Scientist: The target is arsenate reductase from Alphaproteobacteria, and the binder is a nanobody.

Target sequence: MSDADFPVVIYHNPNCGTSRNVLSMVRSVGYEPKVIEYLQAGWSHEQLRELAGEAGLTLSQLMREKGTPAEELGLLRDGVSEDQILDAMVAHPILVNRPLVVTPLGVKLCRPSEIVFELLERKPESFTKEDGEVVHLTAQP

Starting nanobody: QLQLVESGGGLVQAGGSMRLSCAASRNTFGFIMGWHRQAPGKQRELVAKIFGFVTDYADSVKGRFTISRDNTKNTVYLQMNSLKVEDTAVYYCAAYDKREGRTYWGQGTQVTVSS

Where is the site?

Colleague: It spans a target helix from E46 to E54, strand residues including V9, K34 and V102, and loops around P7 and P104. Numbering is sequential along each chain, not an antibody scheme. All structures and outcomes here are computed rather than measured, so real binding may differ. Each variant is compared with the reference, the best design so far.

Scientist: What about binder edits G to S at position 30 and F to M at position 51?

Colleague: Predicted affinity is much lower, with no reliable pose. G30 in CDR1 only grazes target P104, whereas F51 in CDR2 rests against target P7, V9 and V102 to P104. Losing that ring may be the cause, but the edits aren't separated.

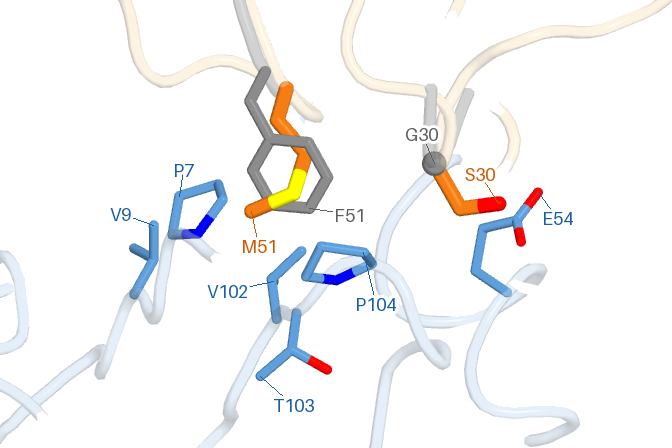
G to S at position 30 and F to M at position 51, old side chains gray and new orange, with target P7, V9 and P104 in blue. The close-ups each come from a single predicted structure, whose polar contacts are dashed; the discussion ignores those that don't recur across predictions.

Scientist: And F to W at position 29, with Y to K at position 96?

Colleague: The pair is expected to hurt badly. F29 in CDR1 lies against target E54 and V107, and Y96 in CDR3 brushes target D5. The variant cannot be placed confidently, so contacts don't show which edit is responsible.

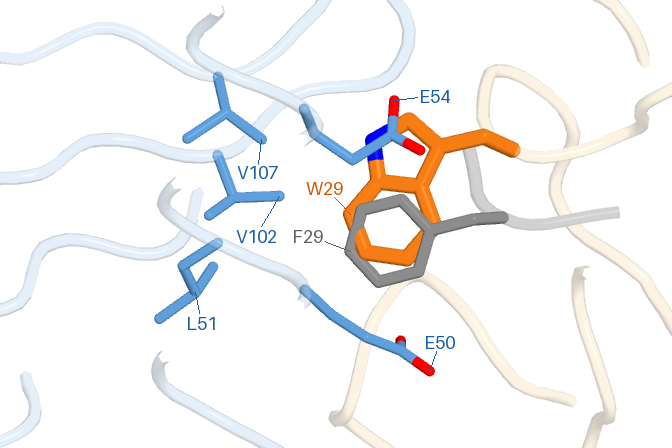
F to W at position 29, near target E54 and V107.

Scientist: F to L at position 53, in CDR2?

Colleague: It is predicted to bind far more weakly. F53 covers Q47, E50 and L51 on the target helix, and no dependable pose emerges with leucine. Its shape may substitute poorly for the flat ring.

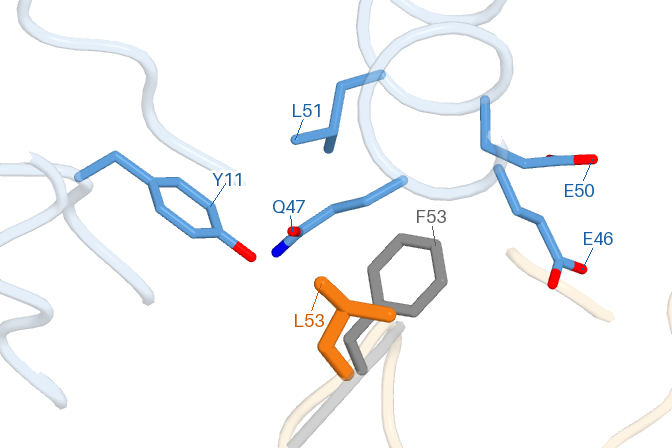
F to L at position 53, overlaid on the reference pose, near target Q47, E50 and L51.

Scientist: Y to D at position 96 and T to D at position 103, both in CDR3?

Colleague: Predicted affinity is much higher, and this becomes the reference. The contacts don't explain why. Position 96 trades a light touch on target D5 for a like charge near target D3, and position 103 has no stable contact before or after. Binder K98 gains target D5, while binder R99 loses a hydrogen bond to the target's P104 backbone.

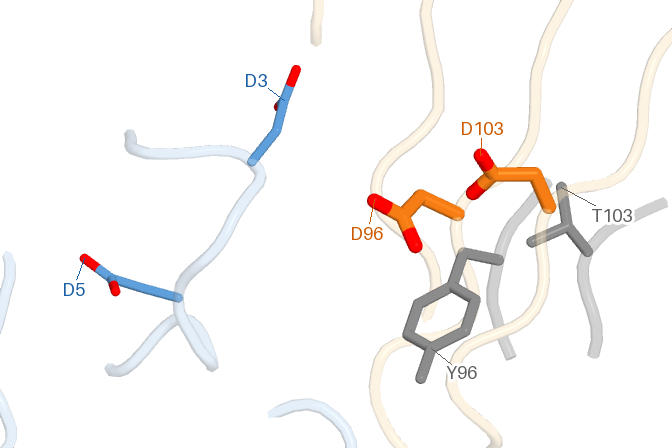
Y to D at position 96 and T to D at position 103, with target D3 and D5.

Scientist: What does F to Y at position 29 do?

Colleague: The predicted effect is strongly negative. F29 touches target E54, V102 and V107, but tyrosine leaves the pose uncertain. Its hydroxyl may be costly to bury beside the valines.

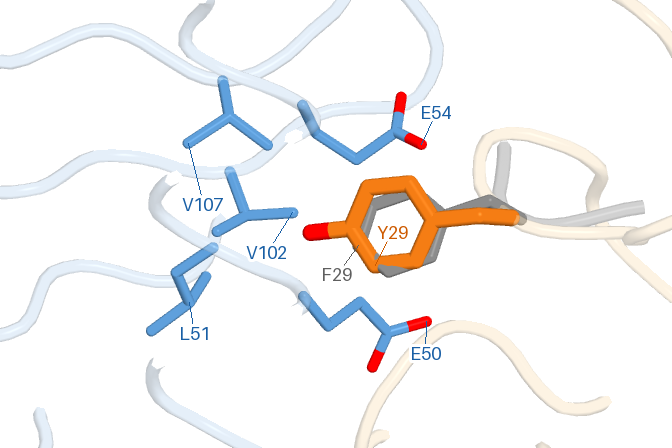
F to Y at position 29, near target E54, V102 and V107.

Scientist: G to A at position 52, in CDR2?

Colleague: That is expected to help, and it joins the reference. Glycine makes no lasting contact, while alanine just reaches target V102. The methyl may fill a little space or steady the loop.

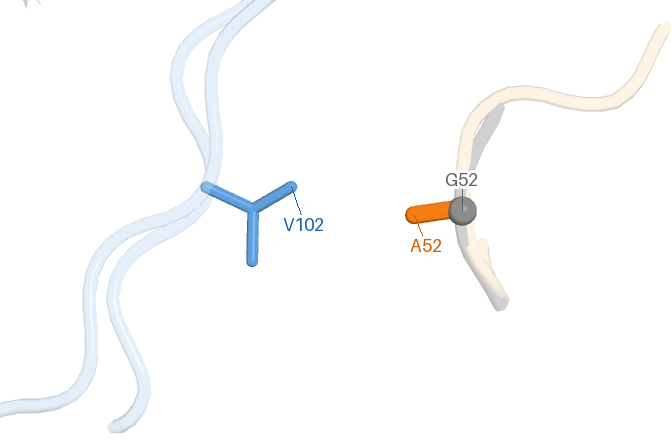
G to A at position 52, beside target V102.

Scientist: F to L at position 29?

Colleague: Predicted affinity is far lower. Leucine keeps target E54 and adds E50, but loses V102 and V107, and binder F51 loses target V9. The smaller side chain probably fills this space less well.

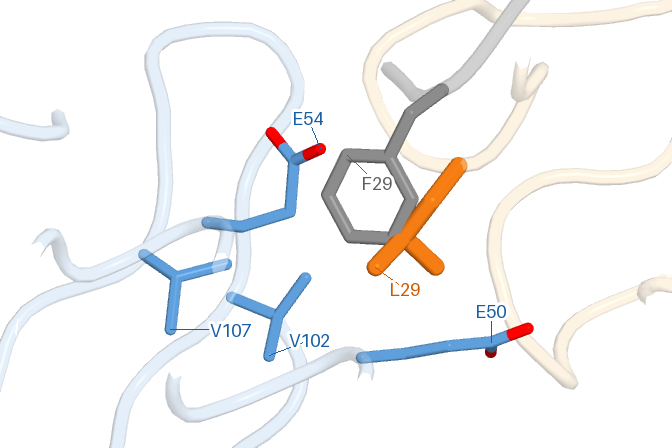
F to L at position 29, near target E50, E54, V102 and V107.

Scientist: K to R at position 49 with F to Y at position 53, both in CDR2?

Colleague: This variant is predicted to bind more weakly. Position 49 exchanges a salt bridge to target D3 for contact with A4. Y53 keeps target Q47 and hydrogen-bonds to E50, but loses L51. Either loss could matter.

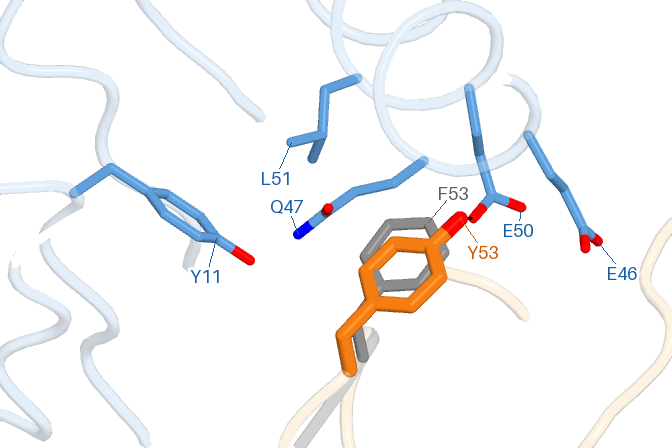
F to Y at position 53, near target Q47, E50 and L51.

Scientist: D to Y at position 96 and D to I at position 103?

Colleague: Together they are expected to hurt greatly. D96 rests on target M1, whereas Y96 only skims target D3 and D5. Position 103 grazes M1 either way. This suggests that at least one aspartate matters, though these sparse contacts don't show how.

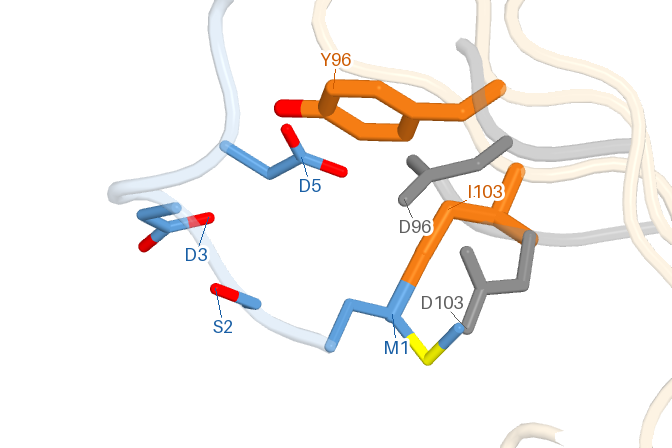
D to Y at position 96 and D to I at position 103, with target M1, D3 and D5.

Scientist: How about F to Y at position 51 and R to T at position 99?

Colleague: Predicted affinity drops sharply, and no convincing pose remains. A hydroxyl may suit F51's largely nonpolar patch poorly, and threonine may be too short to reach target P104 and L105 from CDR3 as R99 does. Neither effect is isolated.

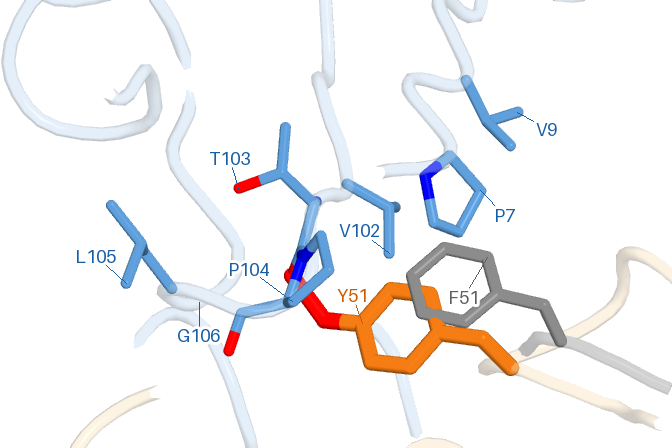
F to Y at position 51, near target P7, V9, V102 and P104.

Scientist: I to F at position 32, in CDR1, with F to K at position 53?

Colleague: The predicted effect is negative and large. F32 adds target D5 and P104 to the existing P7 contact, but the pose shifts and K53 leaves the helix for target K34. Binder F51 and V54 both lose target V9, so lost nonpolar packing may contribute.

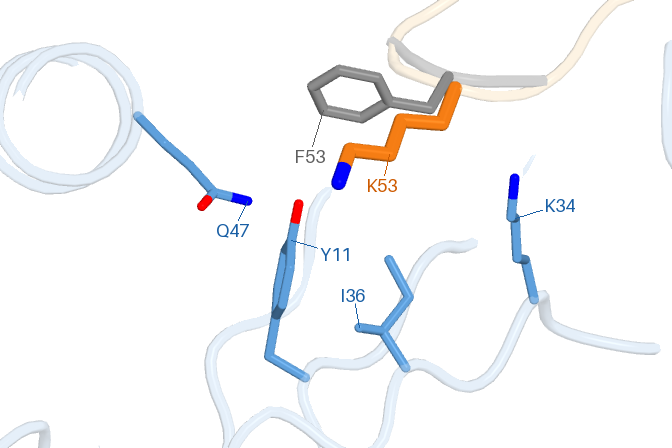
F to K at position 53, with the old binder overlaid on the new pose, near target K34 and Q47.

Scientist: M to V at position 33, in CDR1?

Colleague: Predicted affinity is about the same, so the reference stays. Neither side chain steadily touches the target. Elsewhere, salt bridges to target D3 and E50 disappear, perhaps offset by binder N71 hydrogen-bonding to E50 and binder K98 reaching target F6.

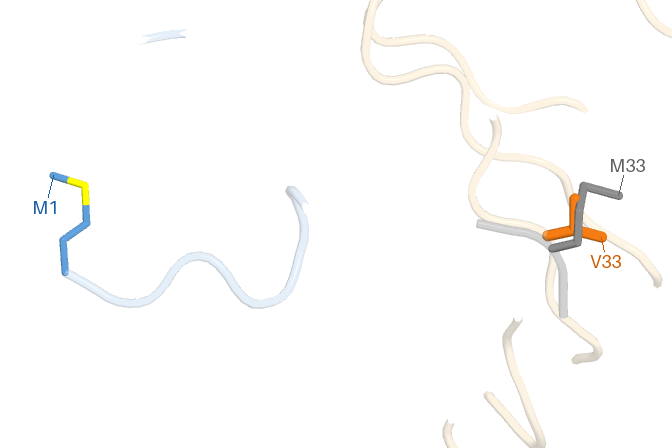
M to V at position 33, with target M1.

Scientist: And M to I at position 33?

Colleague: The predicted effect is neutral, and methionine stays. Isoleucine also makes no lasting contact. Binder N71 gains the same hydrogen bond, while binder K49 loses its salt bridge to target D3.

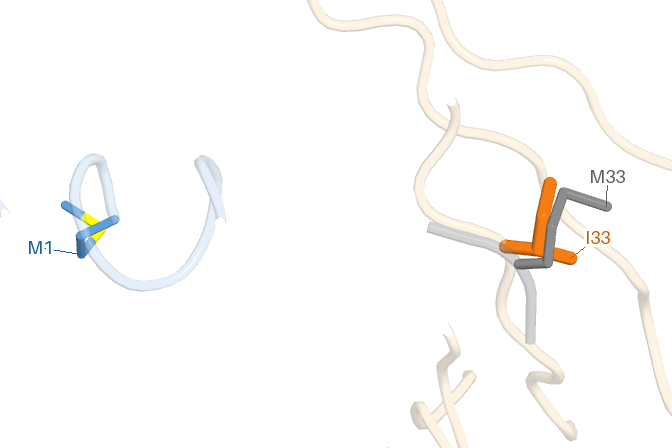
M to I at position 33, with target M1.

Scientist: D to L at position 96 and R to F at position 99?

Colleague: Much weaker binding is predicted. In the reference, D96 meets target M1 and R99 meets target P104 and L105, but the variant has no trustworthy pose. CDR3 may need one or both charges.

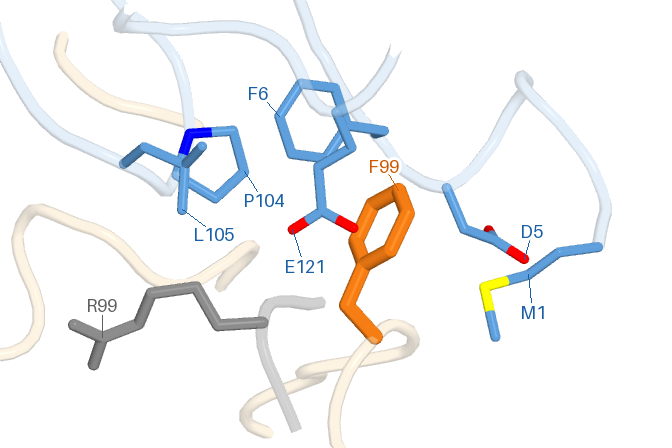
R to F at position 99, near target P104, L105 and E121.

Scientist: F to I at position 53?

Colleague: Predicted affinity is essentially unchanged, so F53 stays. The pose shifts, taking I53 from the helix to target V9, K34 and I36, while binder F51 and V54 lose V9. The new packing may compensate, though the contacts don't explain why leucine fares differently.

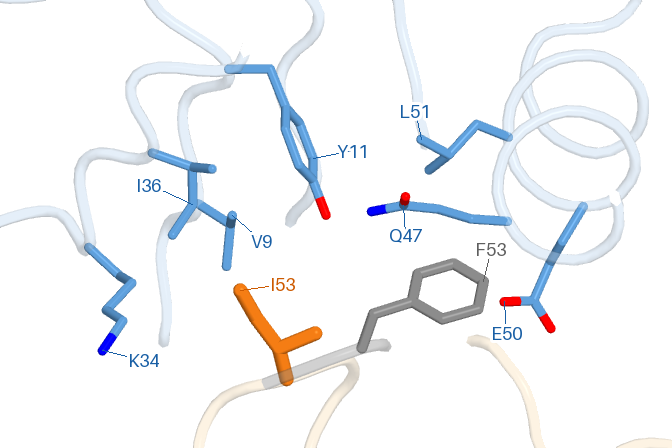
F to I at position 53, with target V9, K34, I36 and L51.

Scientist: G to L at position 30 and F to I at position 31, in CDR1?

Colleague: This variant is predicted to bind more tightly, and both edits are kept. Where glycine only brushes target P104, leucine lies against P104 and G106. Position 31 has no stable contact either way. Binder F29 trades target V102 and V107 for E50, and binder F53 adds target E46. Leucine's extra packing is a plausible cause, but its share isn't isolated.

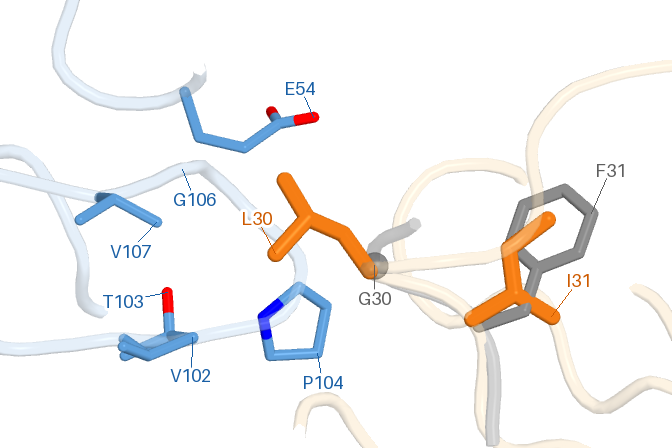
G to L at position 30 and F to I at position 31, with target P104 and G106.

Scientist: Which design is best overall?

Colleague: That last one, with a confidently modelled interface and far higher predicted affinity than the start. It carries L30, I31, A52, D96 and D103.

Final sequence: QLQLVESGGGLVQAGGSMRLSCAASRNTFLIIMGWHRQAPGKQRELVAKIFAFVTDYADSVKGRFTISRDNTKNTVYLQMNSLKVEDTAVYYCAADDKREGRDYWGQGTQVTVSS

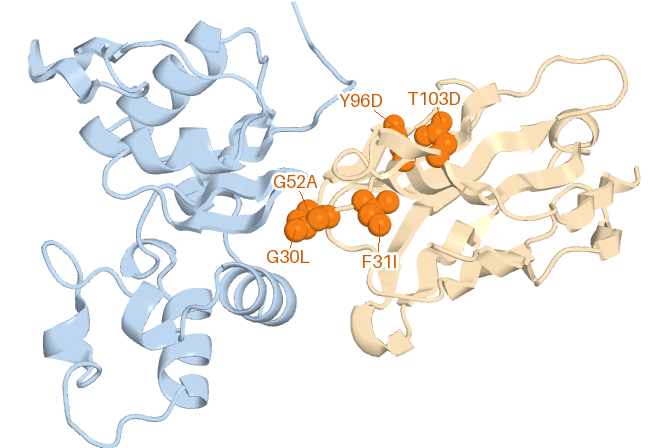
The final complex, with the target pale blue, the binder pale orange and side chains that differ from the start as orange spheres.

Scientist: So what does this target want from a binder?

Colleague: The predictions favor a nonpolar core from CDR1 and CDR2: F51 on the target patch around P7, V9 and P104, with F29 and F53 against the helix. Binder I32, V54, N71, K98 and R99 supply the surrounding contacts. They also favor alanine at 52, leucine at 30 paired with isoleucine at 31, and aspartates at 96 and 103 together.

They argue against tyrosine or leucine at 29 and leucine at 53, although isoleucine at 53 is tolerated in a shifted pose, as is valine or isoleucine at 33. Replacing binder F51, R99 or the aspartates also looks best avoided, though that evidence comes only from paired edits.